# Shaping a minibinder for RNA 2',3'-cyclic phosphodiesterase

The target is RNA 2',3'-cyclic phosphodiesterase, an enzyme that opens cyclic phosphates at RNA ends. Its site consists of strands bearing histidines and hydrophobic side chains, bordered by loops rich in arginine and glycine.

Target sequence: MPRLFTGLEIPEAVAAHLTTLRGGLSGARWIDPENYHVTLRFIGDVENGTAAEVHEALRRVRRGPFTLQLTGLDAFGGRKPHSIHASVQPSPALHALQAEHERLMQMIGLPPEGRRYSPHVMIARLRGVSAGSVAGYLEGRGGFMSMPFEVTQFVLFSARASTGGGPYVVEEEYPLEGG

The binder has 66 residues and meets the site mainly through helix 2, helix 3 and their connecting loop.

Starting binder: MLSLKEEMLAFLADAEAAYKANGGSNPEALEFLQDIKEDVEEAEDDDDIEGLDGDIMIYIMNEFMQ

Structure prediction before any mutation:
Amino acid sequence: MPRLFTGLEIPEAVAAHLTTLRGGLSGARWIDPENYHVTLRFIGDVENGTAAEVHEALRRVRRGPFTLQLTGLDAFGGRKPHSIHASVQPSPALHALQAEHERLMQMIGLPPEGRRYSPHVMIARLRGVSAGSVAGYLEGRGGFMSMPFEVTQFVLFSARASTGGGPYVVEEEYPLEGG
Amino acid sequence: MLSLKEEMLAFLADAEAAYKANGGSNPEALEFLQDIKEDVEEAEDDDDIEGLDGDIMIYIMNEFMQ
């Protein structure tokens, strides 16, 4: 069964900037830069027929390109942090694209996503790392800000070949050619 | 209909069961799942369950449910 999600690729220059954040936190498993992405919609394991319906639905998106910027670092997991990410500066265009993906997936019969959409780029998985160590890491890096970058397409990723944090295969690309 | 918390706990239980059924026994891996379970159990509302987002779910599926 294909294991799918939709997302945005990170341009090489921005990925290179994110790699400067690696290191300085024992127990972090740093994500390879080729696997950095912004998730739009988690899909999960689907049969091949449903994967074809996902592709046909996504082809109908008619939206133009937009600009994003990464600003700030944070952790998920509260008292027991399990990941580090760069946050995405608020973008109405990004949220509108994500909402359209949600609507399209529901129209083909996938269950609604119950979680609030919080766009981010994961840069590390954490194992056995204390909240104190994470706080120390973040304290020195709170000023992170990427160059602005243009989003000109979204992609359908396959995660079935992944061994944890990648590699992700681009199954389909969908240009954002005009609104 | 399950709440979001109940769905997330069921997903984590399935991941642990699949991992053990495939011969998985790494204590650090099991501790990771337990840490996430505790965060989900302690969440006061659905917004507090940010730590089990789609990226983390993909990671768990690939590491534990293969």

The structures and binding effects described here may be plausible, but they are computed, not measured. Each round makes substitutions in the current lead, the best binder so far.

## Helix 3 and its surroundings

What follows from D39→S in helix 2, E50→D in the loop and I58→M in helix 3?

The modelled interface improves, and this becomes the current lead. Binder M58 keeps isoleucine's contacts with target F5, F42 and A159 and also reaches R3, as suits a longer, flexible side chain. Binder S39 and D50 both hydrogen-bond to the backbone of target G77. Any of the three substitutions could be responsible.

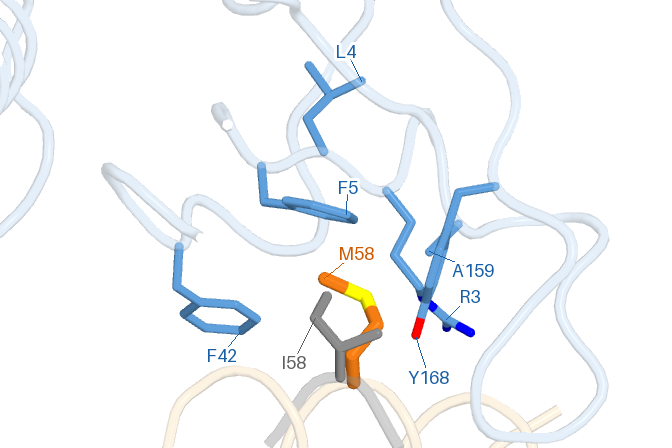
Binder I58→M near target R3, F5, F42 and A159, with the old side chain gray, the new one orange and target residues blue. The close-ups each come from a single predicted structure, whose polar contacts are dashed; some don't hold up in repeat predictions, and the text doesn't count them.

How does helix 3 respond to M57→S, Y59→W and E63→Y?

The calculation strongly disfavors the set, so the current lead stands. Previously, binder M57 touched target F42, binder Y59 lay against target R125 and G164, and binder E63 bonded to that glycine's backbone. The variant cannot be placed reliably, leaving its contacts unknown and the blame undivided.

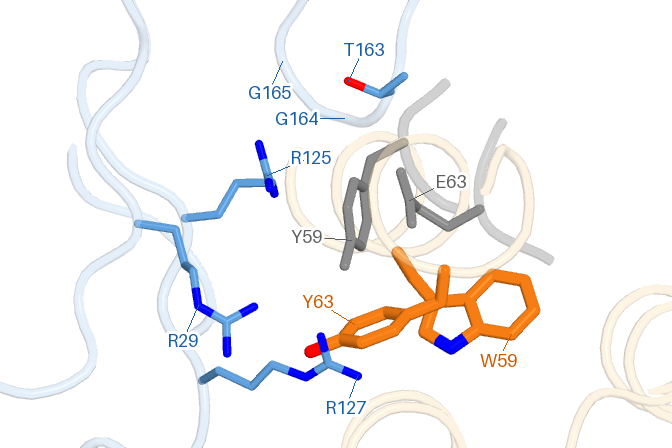
Binder Y59→W and E63→Y, overlaid on the earlier pose, near target R125, R127 and G164.

What does N62→E, in the same helix, do alone?

It is predicted to be helpful and is kept. Asparagine hydrogen-bonded to target R3 and the A159 backbone. Glutamate instead bonds to target S162, Y168 and the backbone of G164 and G165. Its longer reach probably lets the carboxylate settle among the hydroxyls and backbone amides of this glycine-rich loop.

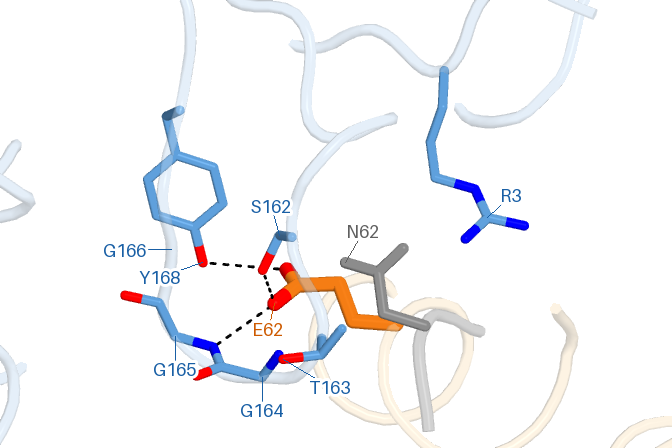
Binder N62→E beside target R3, S162, G164, G165 and Y168.

What happens when G51→F in the loop accompanies Y59→I in helix 3?

By the model, this design is more likely to bind, and both substitutions carry forward. Binder I59 gives up tyrosine's hydrogen bond to target R127 but rests against M122 and R125, plausibly a good setting for a compact hydrophobic group. Binder F51, like the glycine before it, only grazes the target near F76 at this stage. The round does not separate their contributions.

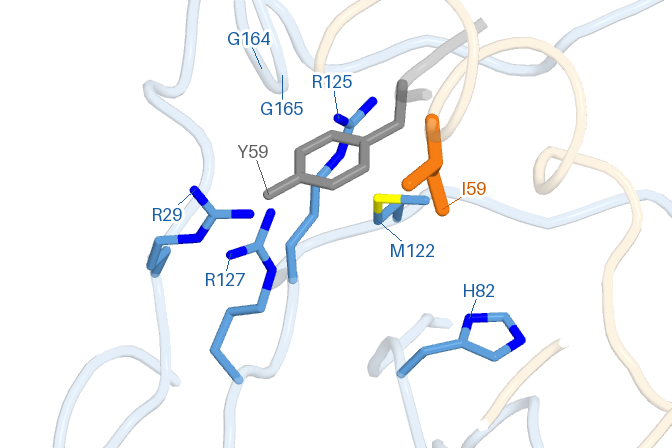
Binder Y59→I near target M122, R125 and R127.

## The target's basic rim

How do F32→W in helix 2 and D45→T in the binder's loop fare?

The pair is favored by the calculation and joins the current lead. Phenylalanine touched target H82 and R127, whereas tryptophan lies against R125 and R127. Its broad, electron-rich ring suits arginine. Binder position 45 has no lasting target contact in either form, so tryptophan is the likelier contributor, though it is not isolated here.

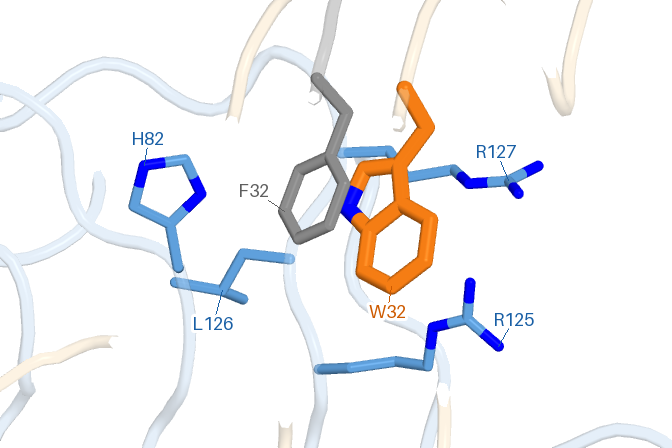
Binder F32→W beside target H82, R125 and R127.

What comes of combining E42→F in helix 2 with E63→D in helix 3?

The modelled interface deteriorates sharply, and neither is kept. Binder position 42 loses its salt bridge to target K80, and phenylalanine finds no steady partner. Binder D63 pairs with target R125 but no longer R127, while binder E62 loses contact with target A159, T163 and Y168.

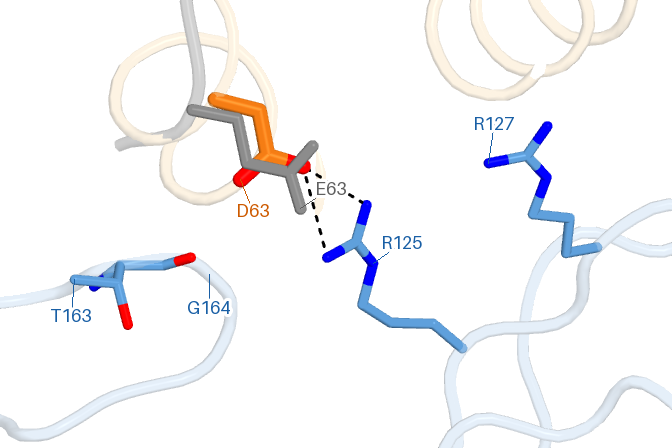
Binder E63→D, from the paired substitution, near target R125 and R127.

And what does E63→D do by itself?

It is predicted to be harmful, though less so, and glutamate stays. The salt bridges to target R125 and R127 both survive, but binder E62 loses contact with target A159 and T163. Perhaps the shorter side chain reaches the arginines at its neighbor's expense. The comparison suggests that E42→F added to the previous round's damage.

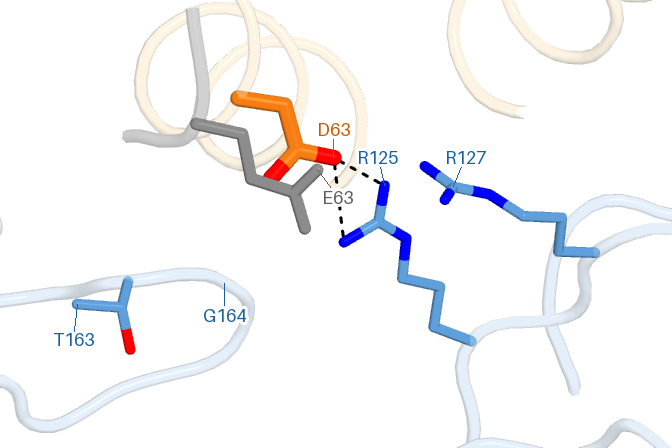
Binder E63→D alone, near target R125, R127, T163 and G164.

## The connecting loop and the target's strands

What is the effect of I56→M, early in helix 3?

The calculation favors it, and it enters the current lead. Both side chains lie against target M122. Flexible methionine may fit more comfortably, but the unchanged contacts do not explain the gain.

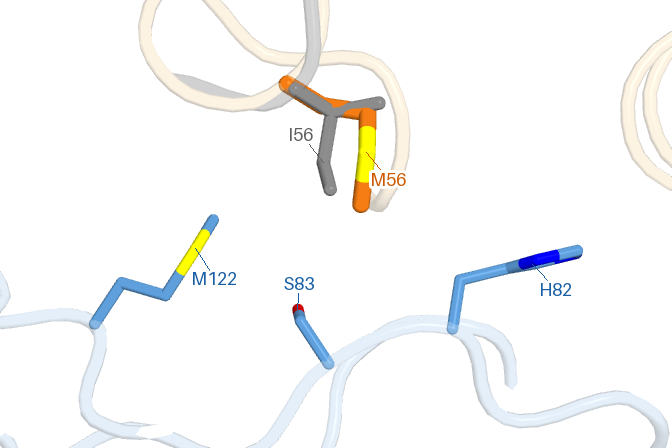
Binder I56→M near target H82, S83 and M122.

How does the loop take F51→Y?

The design is much less likely to bind, by the model, so phenylalanine remains. In the current lead that ring now sits against target F76, G77 and H82, and tyrosine does the same. Elsewhere, binder I59 loses touch with target G165. These contacts explain little, although burying an unpartnered hydroxyl could be costly.

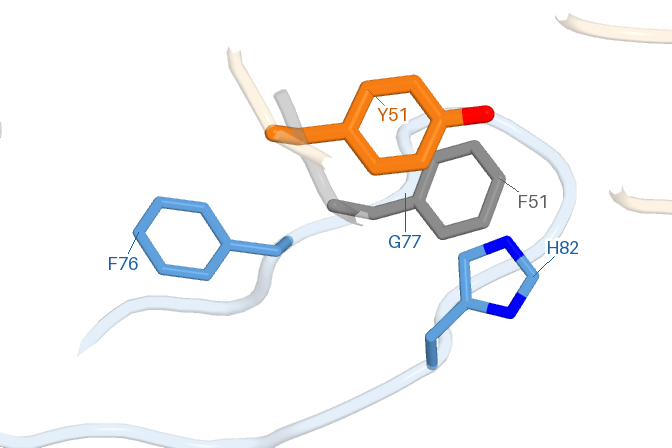
Binder F51→Y beside target F76, G77 and H82.

What results from I36→L in helix 2, D53→S in the loop and M57→R in helix 3?

Together they are predicted to be helpful, and all are retained. Binder L36 meets target H82 more fully than isoleucine did. Binder R57 preserves the contact with target F42 and adds a salt bridge to E113, despite the target's positive R115 nearby. These gains apparently outweigh the hydrogen bonds lost from binder position 53 to target R115 and H120, and from binder D55 to target H37 and T39.

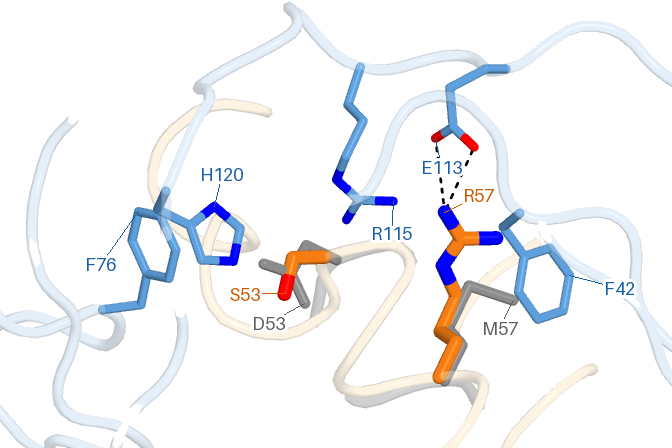
Binder M57→R and D53→S near target F42, E113, R115 and H120.

## The target's glycine-rich loop

Where do F51→I in the binder's loop and E62→D in helix 3 leave the design?

It is strongly disfavored by the calculation and set aside. Binder I51 merely brushes target H82, losing the ring's contacts with F76 and G77. Binder D62 gains a salt bridge to target R3 and still bonds to S162, but no longer to Y168, G164 or G165. Both replacements may be too short for their sites.

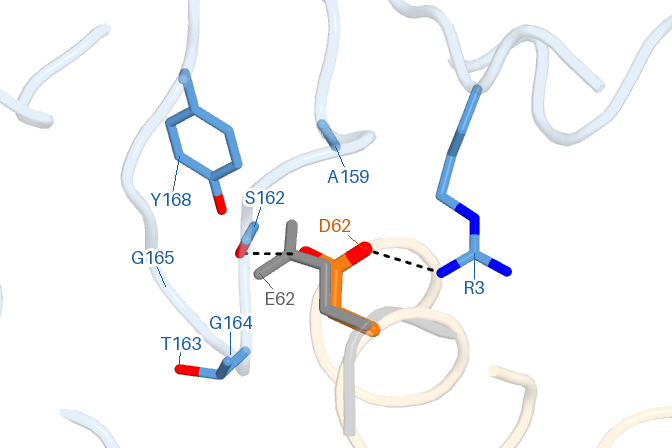
Binder E62→D near target R3, S162, G164, G165 and Y168.

What about E42→A in helix 2 with E62→T and E63→G in helix 3?

This combination is predicted to be very harmful, and the current lead is unchanged. No dependable bound arrangement emerges. Binder E42 only skimmed target R79, whereas binder E62 held the glycine-rich loop and E63 paired with target R125 and R127. Losing the latter two is the likelier cause, and glycine may also weaken the helix.

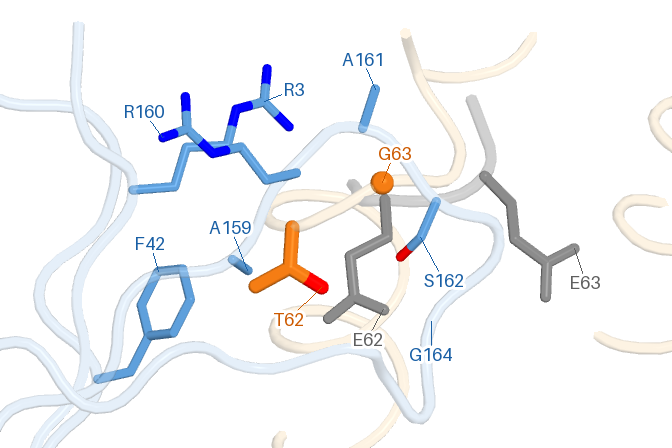
Binder E62→T and E63→G with target R3, A159, S162 and G164.

## Helix positions facing target arginines

What does R57→Y do in helix 3?

By the model, binding becomes far less likely, so arginine stays. Tyrosine touches target F42 and R115 but cannot form the salt bridge to E113. Binder M56 also parts from target M122, and binder E63 from target G164. The charge pair seems worth more than relief from repulsion by target R115.

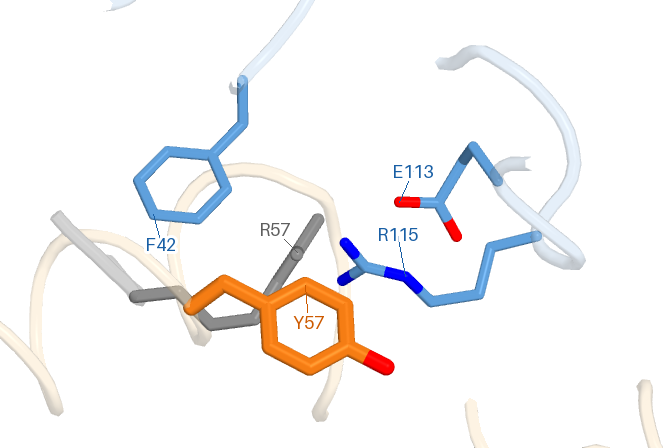
Binder R57→Y beside target F42, E113 and R115.

How does W32→L in helix 2 turn out?

The modelled interface deteriorates greatly, and tryptophan is retained. Leucine reaches target R127 but not R125, the binder shifts, and its S39 loses hold of target H82. Together with the earlier F32→W round, this suggests that a large aromatic face helps set the binder's position.

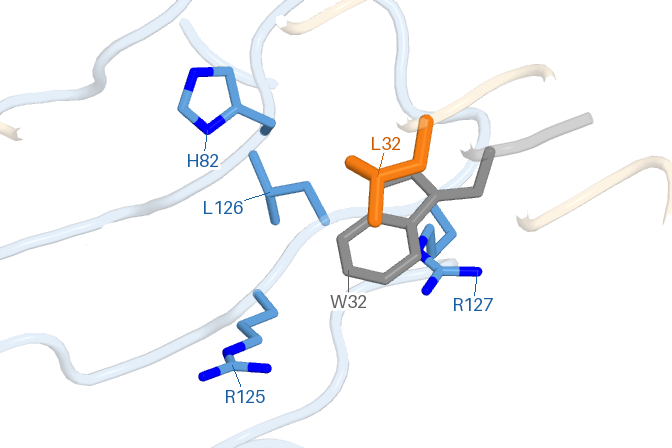
Binder W32→L near target H82, R125 and R127.

What happens with I59→R in helix 3?

The calculation strongly disfavors it, and isoleucine remains. Arginine hydrogen-bonds to the backbone of target H82 and L126, but abandons contact with M122 and G165 and brings positive charge close to target R125 and R127. Repulsion and lost packing probably outweigh the new bonds.

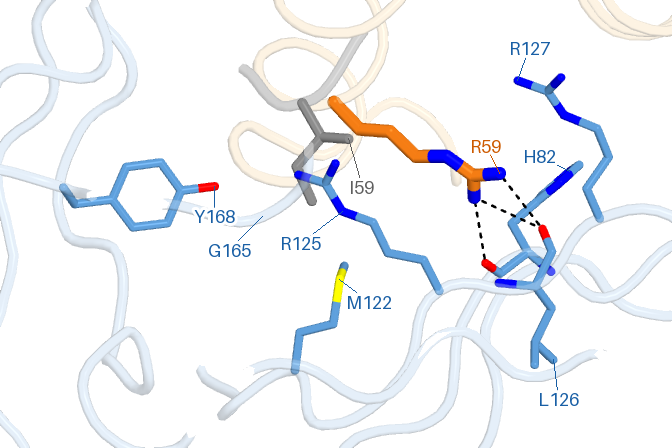
Binder I59→R among target H82, M122, R125, L126 and R127.

## The whole interface

The best design overall is the one completed by I36→L, D53→S and M57→R. By the model, it is far more likely to bind than the starting binder.

Final binder: MLSLKEEMLAFLADAEAAYKANGGSNPEALEWLQDLKESVEEAETDDDIDFLSGDMRMIIMEEFMQ

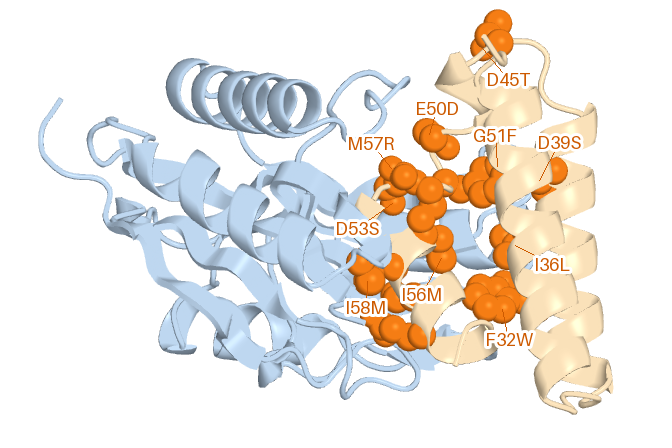
The final complex, with the target pale blue, the binder pale orange and side chains that differ from the start as orange spheres.

The predictions favor a helix 3 with hydrophobic side chains over the target's strands: binder M56 and I59 against target M122, and binder M58 and M61 around target F42. They also favor long, charged side chains with matching partners: binder R57 for target E113, binder E62 for the glycine-rich loop, and binder E63 for target R125 and R127. Outside that helix, they prefer aromatic rings, with binder W32 against those same arginines and binder F51 against target F76, G77 and H82.

By the same predictions, a binder should avoid shortened acids at positions 62 and 63, positive charge at 59, tyrosine at 51 or 57, and leucine in place of the ring at 32.